# Editing a minibinder against an arachnid CRF-binding protein

The target is a corticotropin-releasing factor (CRF)-binding protein from an arachnid, possibly a single domain of it. Its site is a surface of strands and loops, mixing hydrophobic side chains with polar and charged ones.

Target sequence: MLATQNITENVVQLNPKDCIFVKTEEGIYSLISEDESNLVCGLYLMASPTQLVEIEFLHFDVSCHKKGLLSVVDGWELMGQFFPSVEDHPIPRDARYHEFCGHLKPKKVFRMSQNVGLIEYRIPTIGQGFTVRIRFIDNPKRK

The binder has 65 residues and meets this site with two helices and the loop between them.

Starting binder: MNEYEEEMRKLAAEFAEIAKEAQKKGKFSEHLNRRFSKGIDEELKEKVKEVFKGMSEVFREVLKQ

Predicted complex (target, then binder):
Amino acid sequence: MLATQNITENVVQLNPKDCIFVKTEEGIYSLISEDESNLVCGLYLMASPTQLVEIEFLHFDVSCHKKGLLSVVDGWELMGQFFPSVEDHPIPRDARYHEFCGHLKPKKVFRMSQNVGLIEYRIPTIGQGFTVRIRFIDNPKRK
Amino acid sequence: MNEYEEEMRKLAAEFAEIAKEAQKKGKFSEHLNRRFSKGIDEELKEKVKEVFKGMSEVFREVLKQ
């Protein structure tokens, strides 16, 4: 008698009603819009202080209609405050943001400068959304 | 898990509650809303500063190694 456990990659389905997510684990996260609201929501990602966050899109469908937009942010931002701070990470604010809309998946892997990353989005079209693979890699500037 | 990771996780949990409250008030994203908080909710903004200060302290200590 042998019990063989098939391990498959599990996709964590984000509940769009929560709107704000803070995740500290690697994995595959999926969000599908369930209403037509114009709310801005965010997926905040945090790795160990000795790691970097990588973001790779596996699926992307965020129409530019109705101001649909998704931004990949190098760092965290809330109420005009940034982490890492501008003092610790002297990258211009504009350089932290990369915006996307449309139906074509961004093809690059986004590597954050530090241990945090953020996906901000407004997806007012029911059924649209995204799926991302989040990896935490060792920071090459750490021993 | 070392104490730096534990402290970061505690700060992330505090941040989550602050971010949810800011979102309800429409003060969540500087970039996508193209609006910055006018300071109507200075208490909440100060809480963000405190959390990010704590995260920065942990981050800087780790980087000293």

All structures and binding effects described here are predicted, not measured. Each mutant carries two edits to the binder and is compared with the working design, the best so far, so neither edit's effect is seen alone.

## The loop and the end of helix 2

What happens with E30K and L63F? Predicted affinity stays about level, and the working design stands. Binder Glu30 forms a salt bridge with target Arg93 but also sits near the like-charged Glu77. Lys30 holds no steady contact, so the loss of an attraction and a repulsion may cancel. Phe63 rests on target Arg142, as leucine does.

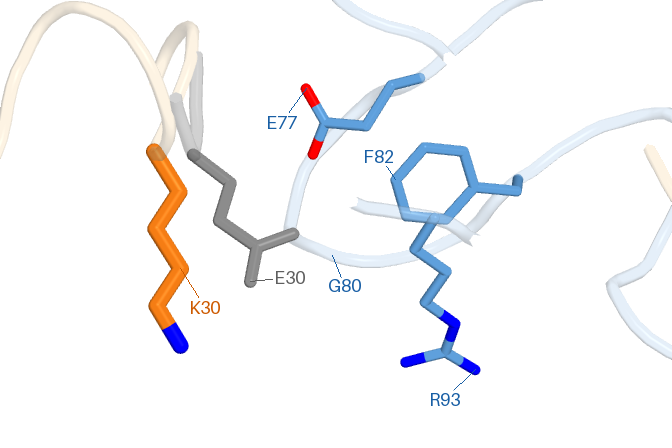
E30K near target Glu77, Gly80 and Arg93, with the old side chain gray, the new one orange and target residues blue. Dashes in these pictures mark polar contacts in a single prediction; the description keeps to bonds found in a majority of the models.

How does a mutant with F28A and R60M fare? It is a poorer predicted binder and is set aside. The binder's Phe28 reaches from the loop to target Ile20, Val40, Cys41, Gly42, Tyr44 and Leu78, a largely hydrophobic patch that alanine only grazes. Met60 also gives up arginine's salt bridge to target Asp88, so both edits could contribute.

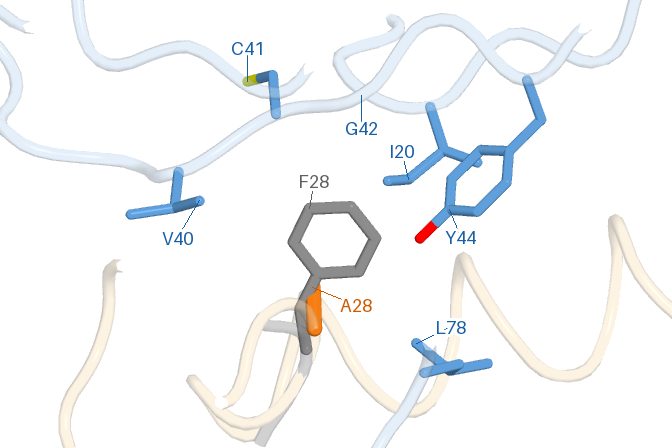
F28A among target Ile20, Val40, Tyr44 and Leu78.

## The face of helix 1

What do A12S and N33I do? Predicted affinity falls sharply, and neither edit is kept. Ser12 lies against target Met46 just as alanine does, and loop position 33 hardly reaches the target with either side chain. Nearby, binder Glu30 loses its salt bridge to target Arg93. The loop may be disturbed, but the contacts do not explain so large a fall.

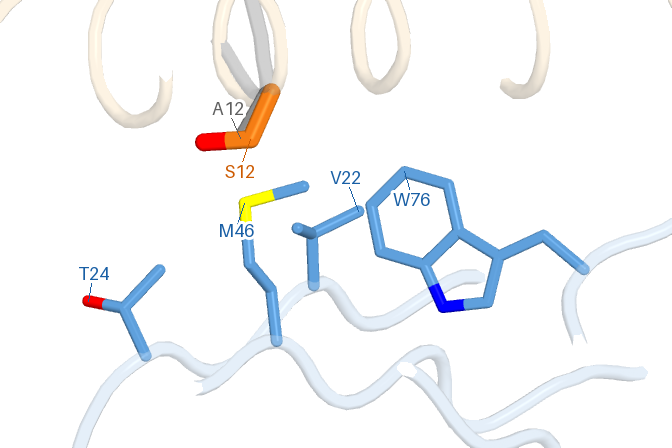
A12S beside target Val22, Met46 and Trp76.

Does pairing A12E with M55I change anything? The mutant is about equal by the computed score, so the working design remains. Glu12 leans on target Val22, whereas alanine meets Met46. On helix 2, Ile55 retains methionine's contacts with target Met46 and Phe83 but misses Trp76. New packing from binder Ala19 onto target Ile20 and Leu78 may compensate.

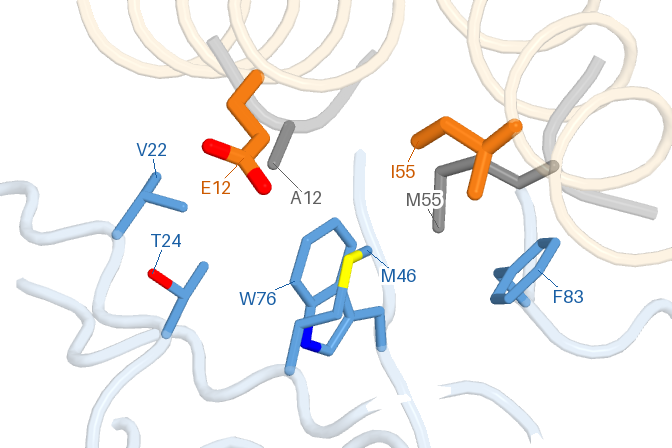
A12E and M55I with target Val22, Met46, Trp76 and Phe83.

What follows from F15Y and D41P? The pair is expected to reduce affinity greatly and is dropped. Tyr15 meets the same target residues as phenylalanine: Tyr44, Trp76 and Leu78. Its hydroxyl gains no hydrogen bond there and may be costly to bury. Binder Asp41 only brushes target Met79, but proline could strain the backbone at that position. The contacts alone cannot settle the cause.

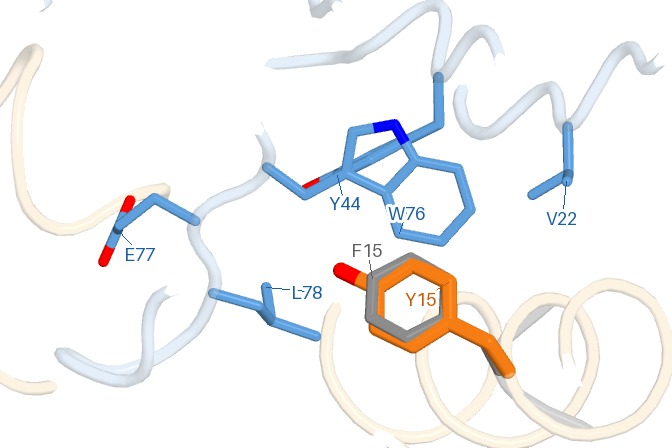
F15Y against target Tyr44, Trp76 and Leu78.

## The middle of the loop

Where do H31R and V62A leave the binder? Its predicted affinity is essentially unchanged, and the edits are not adopted. Binder His31 lies on target Tyr97 and hydrogen-bonds to Glu99. Arg31 keeps the Tyr97 contact and forms salt bridges with Asp94 and Glu99, perhaps worth little so close to solvent. Ala62 still reaches target Pro49, as valine does.

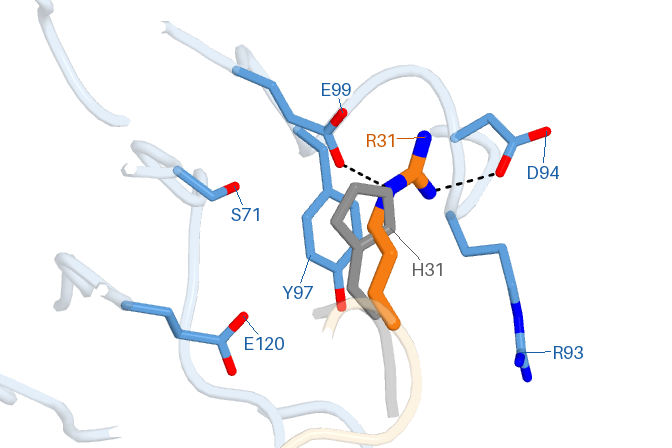
H31R near target Asp94, Tyr97 and Glu99.

What about A12V with L32T? This mutant is inferior by the computed score and is discarded. Binder Leu32 nestles among target Val40, Leu69, Glu120 and Tyr121, while its backbone hydrogen-bonds to Arg122. The shorter, more polar threonine loses nearly all of this, a plausible cause. Val12 stays on target Met46, although the start of helix 1 loses contacts with target Ser48 and Pro49.

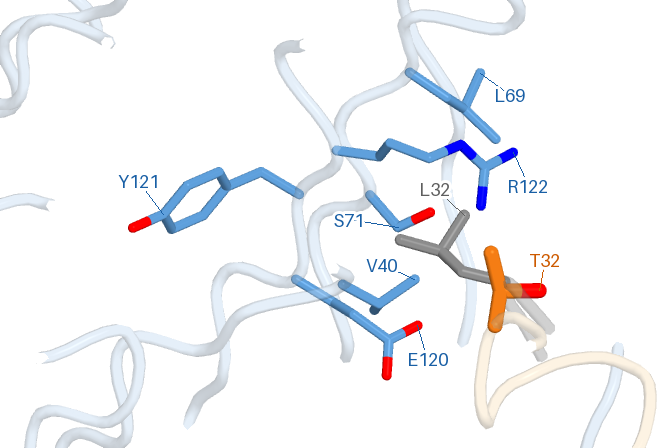
L32T among target Val40, Leu69, Glu120, Tyr121 and Arg122.

## Along helix 2

How does the interface respond to M55F and K64R? Predicted affinity falls, so the working design stays. Phe55 touches the same target Met46, Trp76 and Phe83 as methionine, and position 64 has no lasting contact either way. However, binder Ala12 loses target Met46, and binder Glu5 loses target Ser48. The rigid ring may crowd helix 1 in a way that methionine and isoleucine do not.

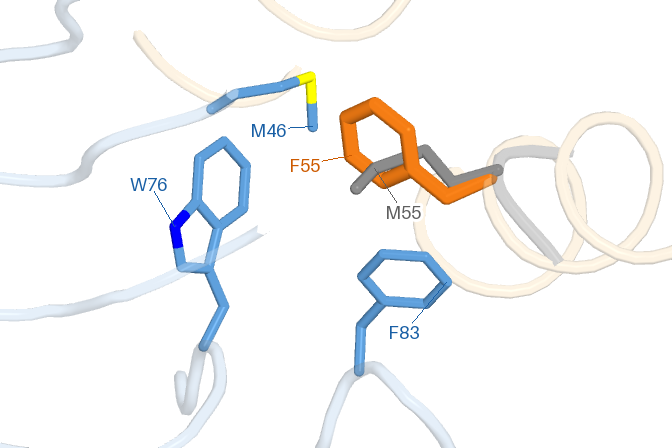
M55F beside target Met46, Trp76 and Phe83.

What comes of F59Y and L63A? The mutant is a better predicted binder and becomes the working design. Binder Phe59 rests on target Phe83 and Gln114. Tyrosine preserves that packing, extends it to Asp88 and Arg142, and hydrogen-bonds to Gln114 and Arg142. A hydroxyl plausibly suits this spot because polar partners surround the ring's tip. Ala63 still touches target Arg142 and may share the credit.

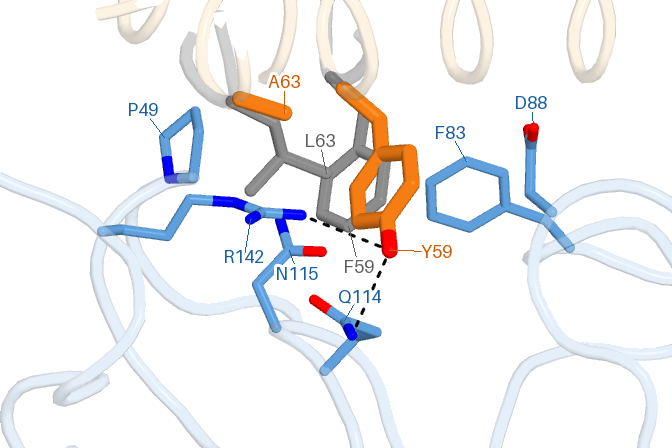
F59Y and L63A near target Phe83, Asp88, Gln114 and Arg142.

What is the effect of F52V and V62W? The mutant is far inferior by the computed score and is not retained. Binder Phe52 spans target Trp76, Gln81, Phe82 and Phe83, whereas valine reaches only Gln81, abandoning the aromatic partners. That seems the likelier cause, though the bulky Trp62 also loses valine's contact with target Arg142, keeping only Pro49.

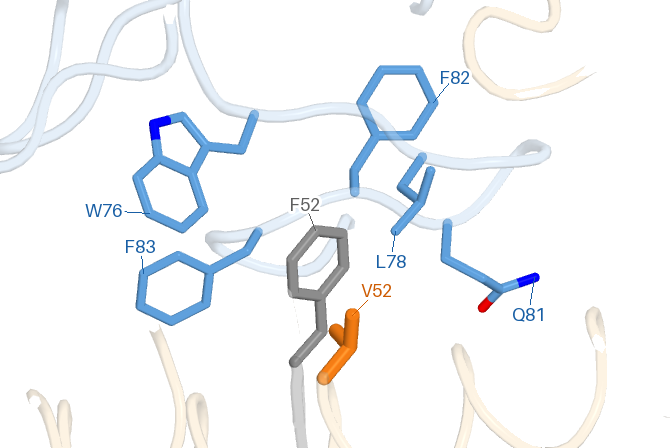
F52V facing target Trp76, Gln81, Phe82 and Phe83.

## The loop and the first half of helix 2

How do F28L and F36L perform together? They are expected to reduce affinity, and the working design is unchanged. Leu28 keeps target Ile20, Val40 and Cys41 but loses phenylalanine's contacts with Gly42, Tyr44 and Leu78. Together with the alanine mutant, this suggests that the patch needs a broad ring. Leu36 also loses phenylalanine's contact with target Lys67.

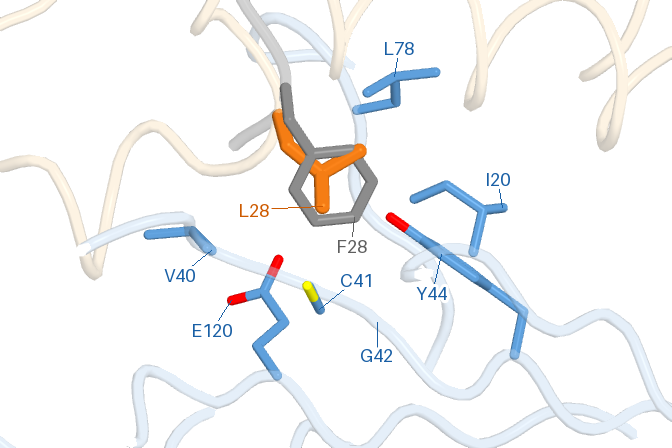
F28L among target Ile20, Val40, Cys41, Tyr44 and Leu78.

What happens on introducing S29D and D41V? The mutant is a much poorer predicted binder and is dropped; its placement on the target is too uncertain to read contacts from. In the working design, binder Ser29 hydrogen-bonds to target Glu120, which an aspartate might repel. Binder Asp41 lies against target Met79, and since both mutants replacing it fare badly, its loss could also matter.

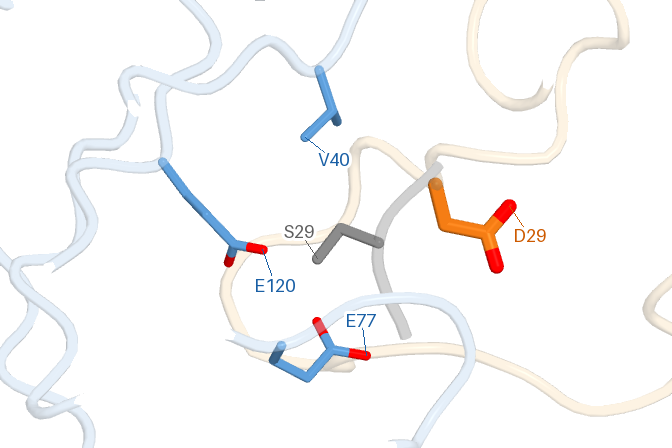
S29D, laid onto the working design's pose, near target Val40, Glu77 and Glu120.

What do K45S and F52I bring? Predicted affinity drops steeply, and both edits are left behind. Ser45 trades lysine's packing on target Met79 and Gln81 for hydrogen bonds to them. Ile52 reaches target Gln81, Phe82 and Phe83 but loses Trp76. Valine also misses Trp76, suggesting that branched aliphatic side chains cannot fill the space phenylalanine occupies.

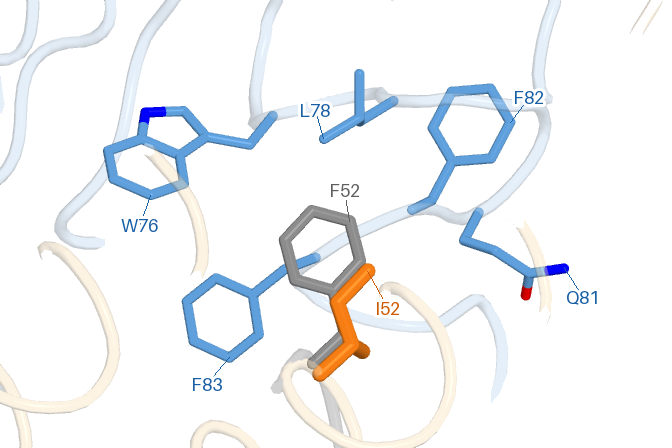
F52I facing target Trp76, Gln81, Phe82 and Phe83.

How does the binder fare with E30T and K45Y? Predicted affinity rises, and this mutant takes over as the working design. Glu30 sits near the like-charged target Glu77, while neutral Thr30 packs against Glu77 and Glu120 and hydrogen-bonds to Glu120. Lys30 also removes the repulsion but makes no such contacts, which may explain the difference. Tyr45 covers target Met79 and Gln81, as lysine does, and adds a backbone hydrogen bond to Gln81.

The loop's other bonds shift too. Binder Ser29 exchanges its bond to target Glu120 for a backbone bond to Met79, and binder His31 gains bonds to target Ser71 and Glu77.

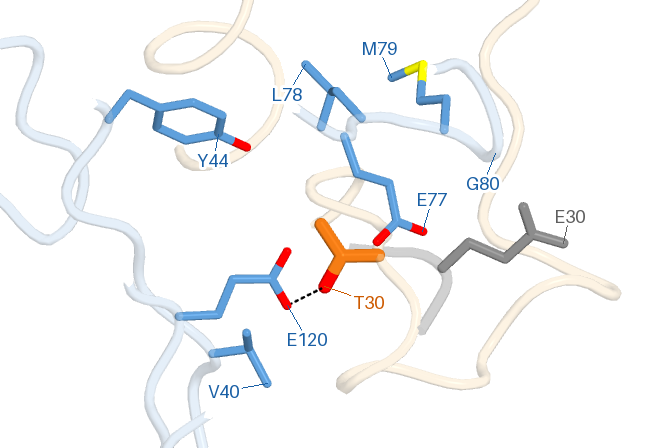
E30T near target Glu77, Gly80 and Glu120.

## The start of helix 1 and position 28

Do E5D and F28Y make a difference? The mutant is a comparable predicted binder, so the working design is retained. Tyr28 keeps most of phenylalanine's packing, losing target Cys41 but hydrogen-bonding to Tyr44. The shorter Asp5 only skims target Pro49, on which glutamate rests. Small gains and losses may offset each other.

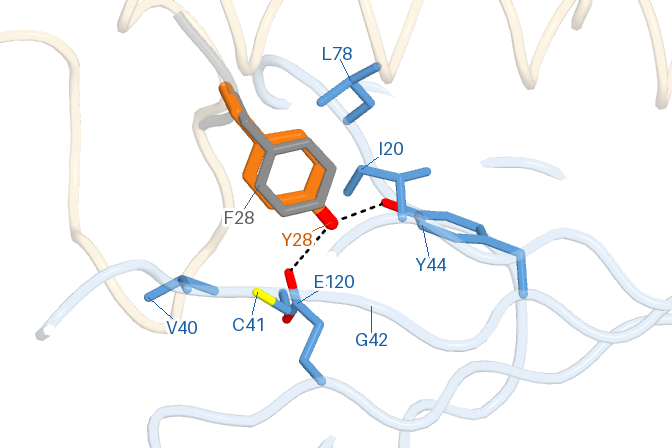
F28Y with target Ile20, Val40, Tyr44 and Leu78.

And when F28Y is paired with Y4H? Predicted affinity holds about steady, and the edits are not carried forward. Binder position 4 hardly contacts target Pro49 with either side chain. Tyr28 now hydrogen-bonds to target Tyr44 and Glu120. These bonds may merely repay the cost of taking the hydroxyl out of water.

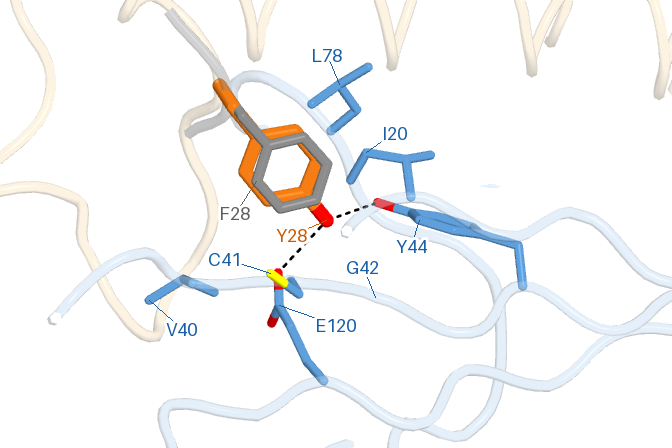
F28Y beside target Tyr44, Leu78 and Glu120.

## What the target asks of a binder

The best design carries E30T, K45Y, F59Y and L63A. It is a far better predicted binder than the starting one, and its interface is modelled with confidence.

Final binder: MNEYEEEMRKLAAEFAEIAKEAQKKGKFSTHLNRRFSKGIDEELYEKVKEVFKGMSEVYREVAKQ

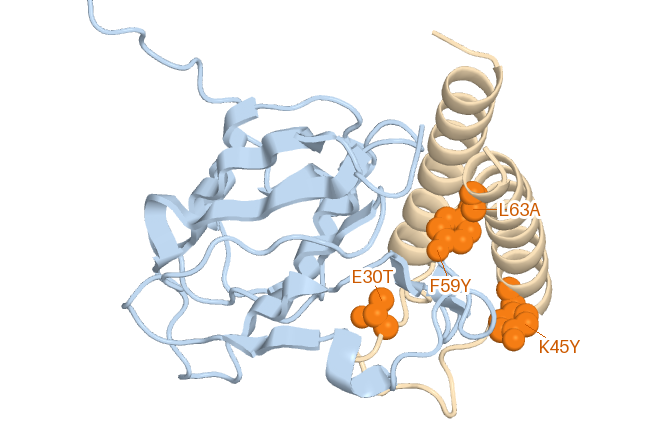
The final complex, with the target pale blue, the binder pale orange and side chains that differ from the start as orange spheres.

Although paired edits leave each position's share uncertain, the predictions favor large hydrophobic side chains at the main contacts. Binder Phe52 sits on target Trp76, Phe82 and Phe83, and binder Phe15 on target Tyr44, Trp76 and Leu78. In the loop, position 28 suits phenylalanine or tyrosine over target Ile20, Val40 and Tyr44, and position 32 suits leucine against target Leu69 and Tyr121. Methionine or isoleucine fits position 55, beside target Met46.

The predictions also favor neutral polar groups with partners in reach, notably binder Thr30 by target Glu120 and binder Tyr59 by target Gln114. Their companion edits supply Tyr45, over target Met79 and Gln81, and the small Ala63.

The results argue against shrinking binder positions 28, 32 or 52, or placing a ring at 55. They also suggest caution with an unpartnered hydroxyl at 15, an acid at 29, replacing Asp41, and combining A12S with N33I.